Scientist: A leucine in a loop at the edge of a run of strands marks this site on the DUF1579 domain-containing protein from Psychrosphaera. The binder is a nanobody, and both chains are numbered sequentially.

Target: MNMKKIYCLLLSITLFCSSPYIHSETSQEEQVHLNLMSNVIGGKWWLGTDSYKVFEWGLGRTQIKMKHFMIEAGNEYIVSEGFFYYSPDSFSIKGISTFQKKGKAPELLEYFGNVENGSLEFIYKSITLDGEIEIYTETWKWVNENQYQWMLVSLEDDIPAKKGVYIRKPN

Starting nanobody: QVQLQESGGGLVQAGGSLRLSCVASGRNLSGLLMVWFRQAPGKERKFVAAIRYGIILYAESVKGRFTISRDNAKNTVHLQMNSLKPEDTAVYYCHSLDPLTGERYWGKGTQVTVSS

The two are predicted to dock like this:
């Protein structure tokens, strides 16, 4: 029996058996990114008394759904909804939402971000119906599990930065 | 404390290419949002391209023709401009933004002129 034939047969068997290992490494990386964002799940995240956000798990815990409500004269109404997800091809958190204040035209928001230096850091595009684009940075820096510092900065040079604190209230 | 200096502008015929550079001093560019804007005569300053970490964004009008890149070792951001058109004629500005503090800095600009 030829020794070369024996080695070729053994090599083909070992190559075929190594396929399943690759899937587990991708799954672990995805969980780390979503877990770092998953603290937002549950309760109502208030910015002052005027608005709040709610975050919930979506399909199979593969996305985080968001709704944003505003309070006006004691009445609440929704101004934004969308979702965030981990994008394994770019190793980043992405999101998409719509934003519409009462009586105004809607905007499409596209989020691009990650966890950097212990905060959630986004660049997002706001796209109007006529195709105008505004670009912002948005940072969420945790103070504790129920509080994060929020900062919003427009790329427009005449717009001052906005800062605030989101506080999660129990129901 | 941050100073930005653009270079690489000039006169070029339509269909040509230019490479702009923005060198920073006084601070490391790592972690900043770096942006190219342009302003044509008598018009508003317009977004061209931005880079931060692995995130790159382009204005639709330049997508596929312009490439933004960053060289952290040289503390420099580049804008490679290919297939230039007369409507790309503008002063091009380098802009830095610290997302954690809101601090902004502008370069003095570099003129790009595309002849038809």
């Amino acid at each position: 029996m030829n020794m070369k034939k024996i080695y070729c047969l053994l090599l083909s068997i070992t190559l075929f058996c190594s396929s399943p290992y690759i899937h587990s490494e991708t799954s672990q990386e995805e969980q780390v990114h979503l877990n770092l964002m998953s603290n937002v799940i549950g309760g109502k995240w208030w910015l002052g008394t005027d608005s709040y956000k709610v975050f919930e798990w979506g399909l199979g815990r593969t996305q985080i759904k968001m709704k944003h409500f505003m309070i006006e004269a004691g009445n609440e109404y929704i101004v934004s909804e969308g979702f965030f997800y981990y994008s394994p091809d770019s190793f980043s958190i992405k999101g998409i939402s719509t934003f519409q204040k009462k009586g105004k035209a809607p905007e499409l928001l596209e989020y691009f971000g990650n966890v950097e230096n212990g905060s959630l850091e986004f660049i997002y595009k706001s796209i109007t119906l006529d195709g105008e684009i505004e670009i912002y940075t948005e940072t969420w820096k945790w103070v504790n599990e129920n509080q994060y510092q929020w900062m919003l900065v427009s790329l427009e040079d005449d717009i001052p930065a906005k800062k605030g604190v989101y506080i999660r209230k129990p129901n | 404390q941050v100073q930005l200096q653009e270079s690489g502008g000039g006169l070029v015929q339509a269909g040509g290419s230019l490479r702009l550079s923005c060198v920073a001093s006084g601070r490391n560019l790592s972690g900043l949002l770096m942006v190219w804007f342009r302003q044509a005569p008598g018009k508003e300053r317009k977004f061209v391209a931005a880079i931060r970490y692995g995130i790159i964004l382009y204005a639709e009008s330049v997508k596929g023709r312009f490439t933004i890149s960053r060289d952290n070792a040289k503390n420099t951001v580049h804008l490679q401009m290919n297939s230039l058109k007369p409507e790309d004629t503008a002063v091009y500005y380098c802009h830095s933004l610290d997302p954690l503090t809101g601090e902004r800095y502008w370069g003095k600009g570099t003129q790009v002129t595309v002849s038809s």

Colleague: That is the target's Leu155, which meets the binder's Val35 and Phe37. All structures and outcomes here are computed, not measured. Each candidate is compared with the incumbent, the best design so far.

Scientist: Take the binder substitutions Leu33→His and Tyr53→Asn. The old side chains rest on the target's Ile123 and Glu116, respectively.

Colleague: The predicted effect is negative. His33 adds target Thr137 and Asn53 hydrogen-bonds to Glu116, but binder Arg104 loses its packing with Asp157. The new bond may not repay the cost of stripping water from polar groups.

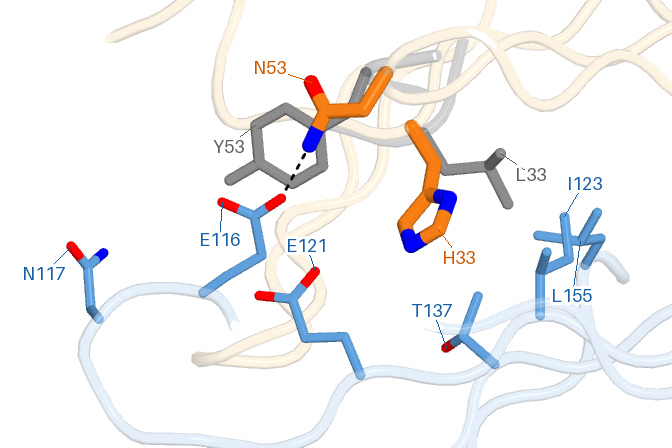
Leu33→His and Tyr53→Asn near target Glu116, Ile123 and Thr137, with old side chains gray, new ones orange and target residues blue. Only one of the repeated predictions is pictured each time, with dashes for its possible hydrogen bonds; the text counts only contacts that most of the models share.

Scientist: What about Leu97→Val and Arg104→Gln in CDR3? Leu97 touches target Val153, while Arg104 lies against Asp157 and bonds to the backbone of Ser154 and Glu156.

Colleague: Predicted affinity is about unchanged. Val97 shifts to Leu155 and Gln104 covers Val153, perhaps offsetting the lost backbone bonds. The starting design stays.

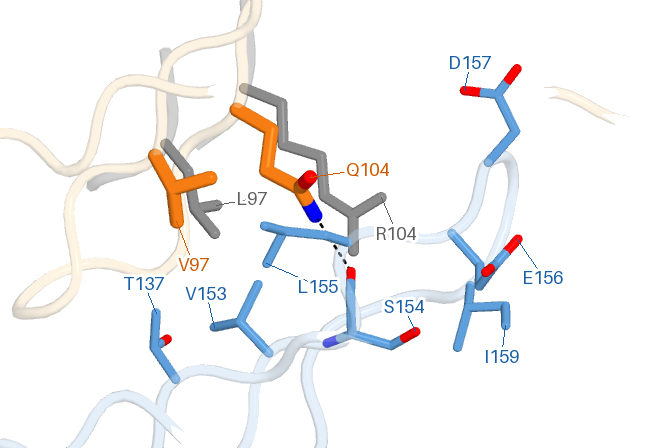
Leu97→Val and Arg104→Gln beside target Val153, Leu155 and Asp157.

Scientist: In CDR2, Ile55 and Leu57 both contact target Phe112 and Ile123, with Gly113 and Lys125 alongside. Suppose Ile55→Met and Leu57→Thr.

Colleague: That is expected to be a far weaker binder, and it has no reliable placement. Small, polar threonine probably covers this hydrophobic patch poorly, though flexible methionine could share the blame.

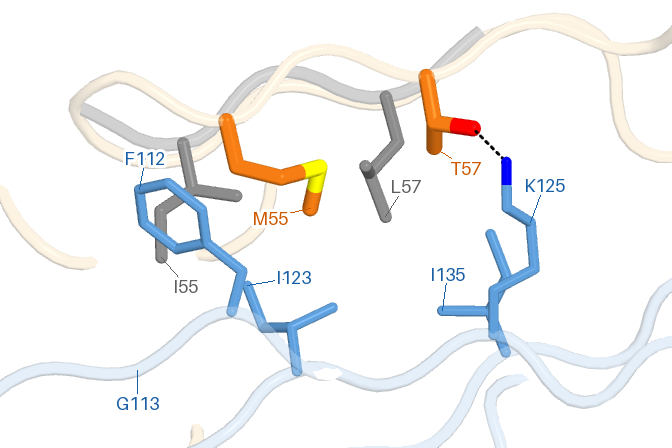
Ile55→Met and Leu57→Thr near target Phe112, Ile123 and Lys125.

Scientist: And Leu33→Gln with Leu100→Tyr? Leu33 sits on target Ile123, and Leu100 only grazes Glu121, Thr139 and Met151.

Colleague: They are expected to hurt. Gln33 hydrogen-bonds to Thr137 but leaves Ile123, while Tyr100 bonds to Glu121 and lies along Thr139 and Lys141. Both polar replacements at 33 accompany a setback, suggesting a preference for hydrocarbon there.

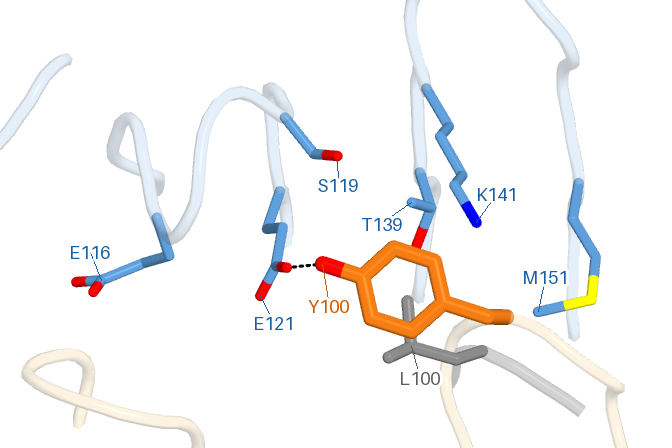
Leu100→Tyr beside target Glu121, Thr139 and Lys141.

Scientist: Arg52 forms a salt bridge with target Glu121, and Leu57 covers Phe112, Ile123 and Lys125. How do Arg52→Lys and Leu57→Asn fare?

Colleague: The candidate is predicted to bind much more weakly, with no trustworthy arrangement to inspect. Lysine keeps the charge, so I suspect polar asparagine on the hydrophobic patch, but the two effects can't be separated.

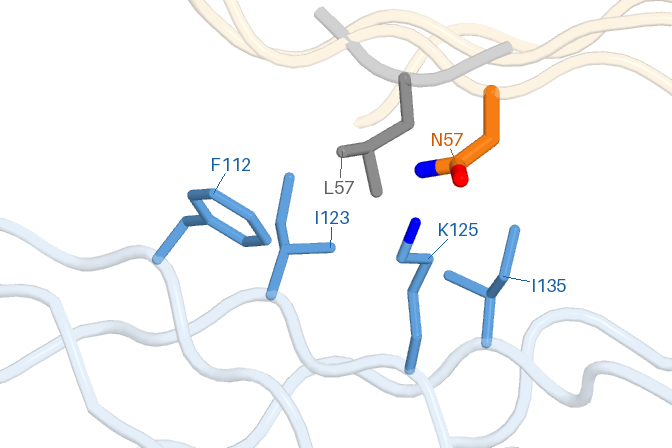
Leu57→Asn near target Phe112, Ile123 and Lys125.

Scientist: Consider Pro99→Arg and Leu100→Phe. The proline contacts target Thr137, and the leucine has only its glancing contacts.

Colleague: These are expected to reduce affinity, and the binding geometry is uncertain. Exchanging a rigid proline for a long, charged side chain might unsettle CDR3.

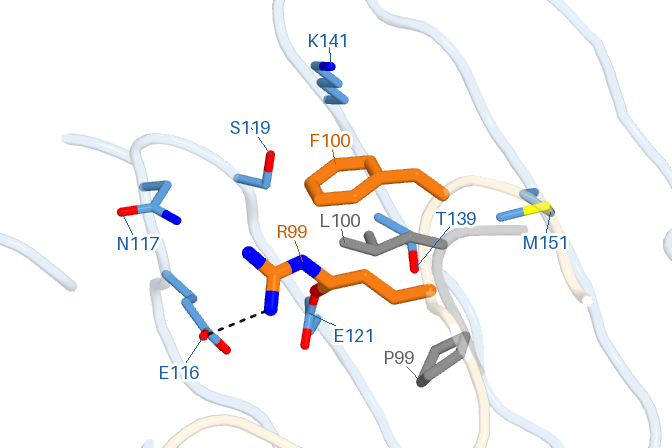
Pro99→Arg and Leu100→Phe near target Glu121, Thr139 and Lys141.

Scientist: What if Leu100→Phe, at that loosely engaged position, comes with Tyr53→Val, which removes the ring from target Glu116?

Colleague: The predicted effect is neutral. Phe100 spreads across Ser119, Glu121, Thr139 and Lys141, while Val53 just brushes Asn114 and Glu116. Gain and loss may cancel. Phe100 seems tolerable, which casts suspicion on Arg99 in the previous candidate.

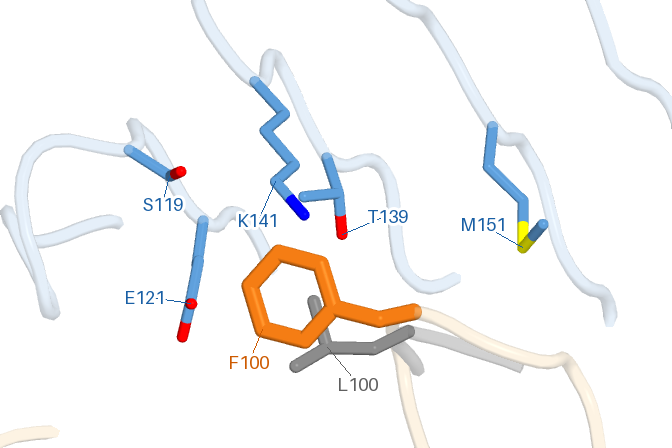
Leu100→Phe beside target Ser119, Glu121, Thr139 and Lys141.

Scientist: How about Arg52→His and Gly54→Asn? Arg52 has its bridge to target Glu121, and Gly54 has no lasting contact.

Colleague: This is expected to be a stronger binder and becomes the incumbent. His52 hydrogen-bonds to Glu121 and touches Ile123. Asn54 bonds to the target's Asn114 and Phe91 backbone. Its amide plausibly adds an anchor where glycine offers no side chain.

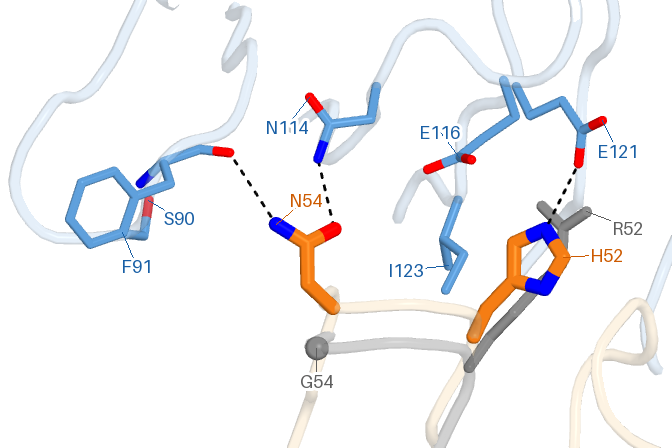
Arg52→His and Gly54→Asn near target Phe91, Asn114, Glu121 and Ile123.

Scientist: On that background, take Val35→Glu and Gly102→Pro. Val35 meets target Leu155, and Gly102 skims Met151 and Val153.

Colleague: The predicted effect is strongly negative. Glu35 still meets Leu155, and Pro102 settles against Met151 and Val153, so contacts alone don't explain it. Burying a carboxylate beside leucine could be costly, as could restricting the loop with proline.

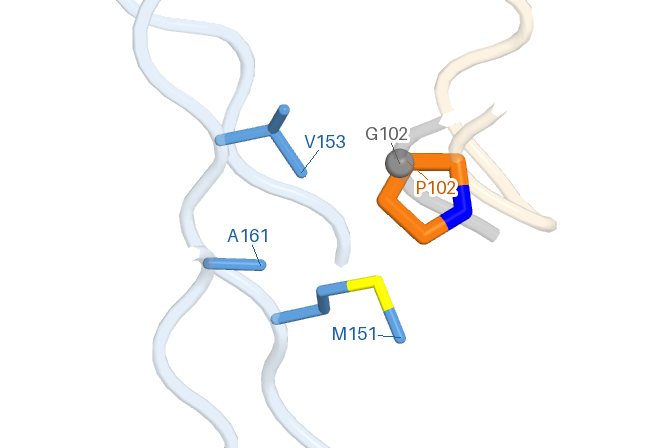
Gly102→Pro beside target Met151, Val153 and Ala161.

Scientist: What of Tyr53→Asn with Asn54→Thr? Tyr53 leans on target Glu116, and Asn54 bonds to Asn114 and the Phe91 backbone.

Colleague: Binding is predicted to be weaker. Asn53 bonds to Glu116, and Thr54 keeps the Asn114 bond but loses the backbone one. Threonine probably can't span both partners, although Asn53 may also contribute.

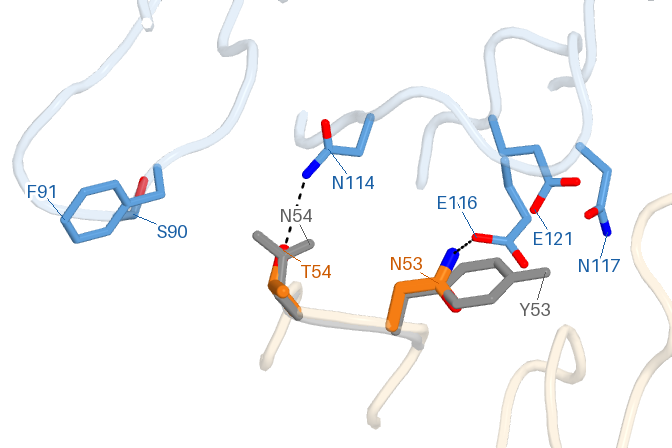
Tyr53→Asn and Asn54→Thr near target Phe91, Asn114 and Glu116.

Scientist: Suppose both side chains shrink in Tyr53→Gly and Leu97→Val, where the originals touch target Glu116 and Val153, respectively.

Colleague: Little change in affinity is expected, so the incumbent stays. Gly53 hardly reaches Asn114, Val97 retains Val153, and binder Pro99 gains a backbone bond to Thr139. The tyrosine ring appears dispensable.

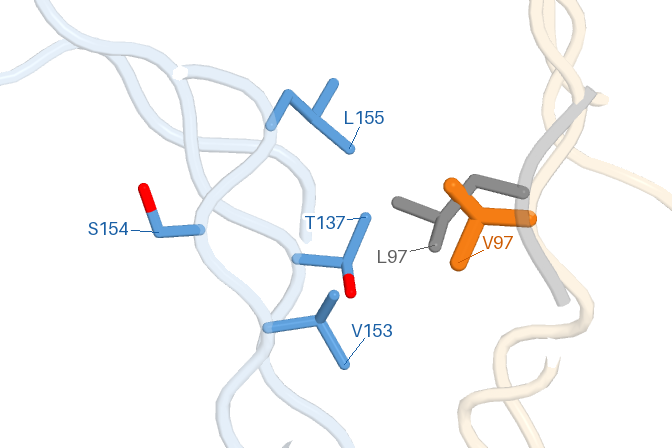
Leu97→Val beside target Thr137, Val153 and Leu155.

Scientist: And Leu57→Ala with Leu97→Met? Leu57 lies over target Phe112 and Ile123, and Leu97 over Val153.

Colleague: They are expected to reduce affinity sharply, and no dependable complex emerges. Every candidate that replaces Leu57 fares this badly, each with a different companion substitution. Alanine is nonpolar, so size probably matters as well as hydrophobicity.

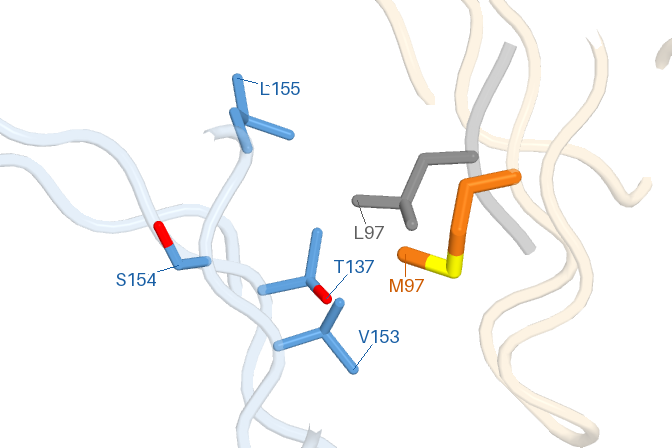
Leu97→Met near target Thr137, Val153 and Leu155.

Scientist: Now His52→Arg and Pro99→Phe. His52 bonds to target Glu121 and touches Ile123, while Pro99 sits on Thr137.

Colleague: This candidate is predicted to bind more tightly and takes over as incumbent. Arg52 restores the salt bridge. Phe99 covers Glu121, Phe122 and Thr137, and its backbone bonds to Thr139. The broad ring likely suits the strand surface, though the credit is shared. With arginine back, Asn54 looks the likelier source of the earlier gain.

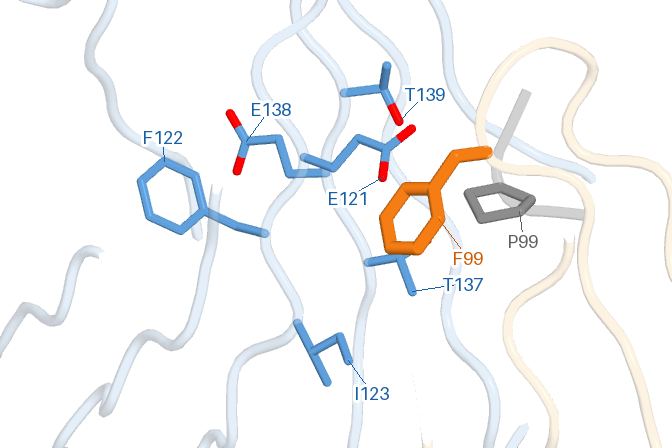
Pro99→Phe beside target Glu121, Phe122, Thr137 and Thr139.

Scientist: What about Phe99→Tyr and Arg104→Leu? Phe99 has those same contacts, and Arg104 now touches target Val153 and bonds to the backbone of Ser154, Asp157 and Ile159.

Colleague: Predicted binding is much the same, and neither is kept. Tyr99 retains only Glu121, and Leu104 only Val153. Elsewhere, binder Lys46 forms a salt bridge with Glu132 and binder His95 bonds to the Leu155 backbone, which may compensate.

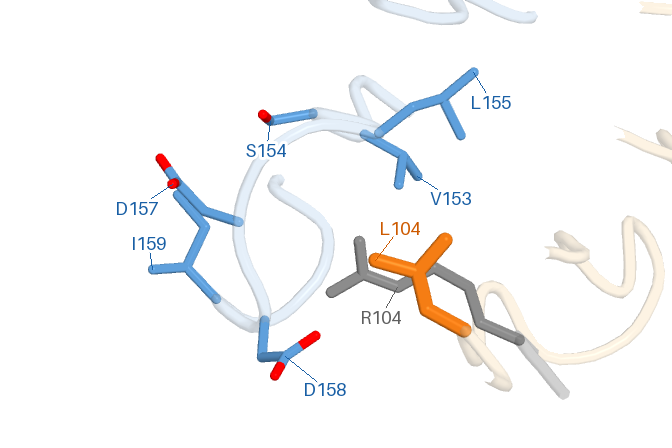
Arg104→Leu beside target Val153, Ser154, Asp157 and Ile159.

Scientist: Take Tyr53→Leu and Leu97→Phe. Tyr53 contacts target Glu116, and Leu97 now reaches Thr137, Val153 and Leu155.

Colleague: The pair is expected to enhance affinity, making a new incumbent. Leu53 lies against both Asn114 and Glu116. Phe97 keeps the same partners, perhaps filling the space between them better. Binder Lys46 also bridges to Glu132, while Phe99 loses its backbone bond. Neither substitution can be credited alone.

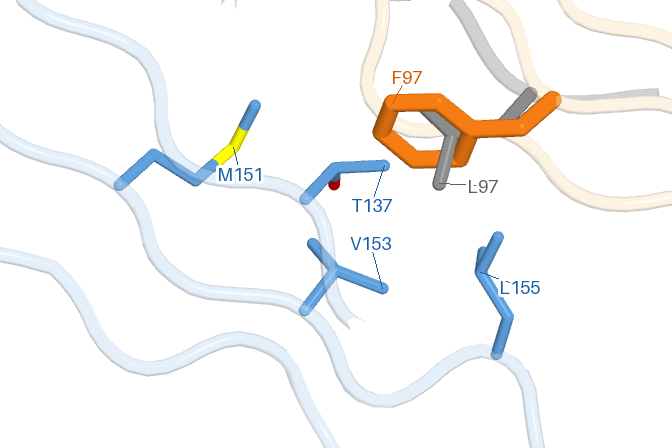
Leu97→Phe beside target Thr137, Val153 and Leu155.

Scientist: Which design is best overall?

Colleague: That one, which is expected to be a far stronger binder than the start and has a confidently modelled interface. It carries Tyr53→Leu, Gly54→Asn, Leu97→Phe and Pro99→Phe.

Final nanobody: QVQLQESGGGLVQAGGSLRLSCVASGRNLSGLLMVWFRQAPGKERKFVAAIRLNIILYAESVKGRFTISRDNAKNTVHLQMNSLKPEDTAVYYCHSFDFLTGERYWGKGTQVTVSS

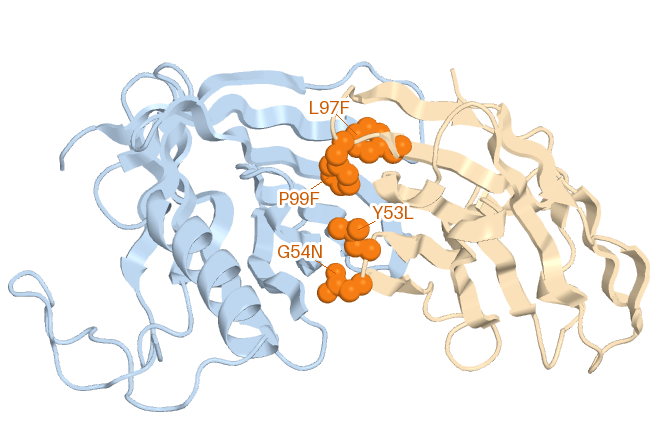
The final complex, with the target pale blue, the binder pale orange and side chains that differ from the start as orange spheres.

Scientist: So what does this target want from a binder?

Colleague: The predictions favor hydrophobic cover over its strands. Binder Leu57 and Ile55 sit on target Phe112, with Leu57 and Leu33 on Ile123. Phe97 spans Thr137, Val153 and Leu155, and Phe99 lies across Glu121, Phe122 and Thr137. The framework adds Phe37 on target Leu155 and Phe47 on Ile135.

Polar groups are favored in particular places: binder Arg52 opposite Glu121, and Asn54 between Asn114 and the target backbone, at Ser90 in the final model. Binder positions 53 and 104 are more forgiving, with leucine and arginine in the best design.

Although no substitution is tested alone, the predictions argue most consistently against small or polar residues at binder position 57. They also disfavor polar residues at 33, asparagine at 53, arginine at 99, and glutamate at 35 together with proline at 102. An added hydrogen bond does not by itself ensure tighter predicted binding.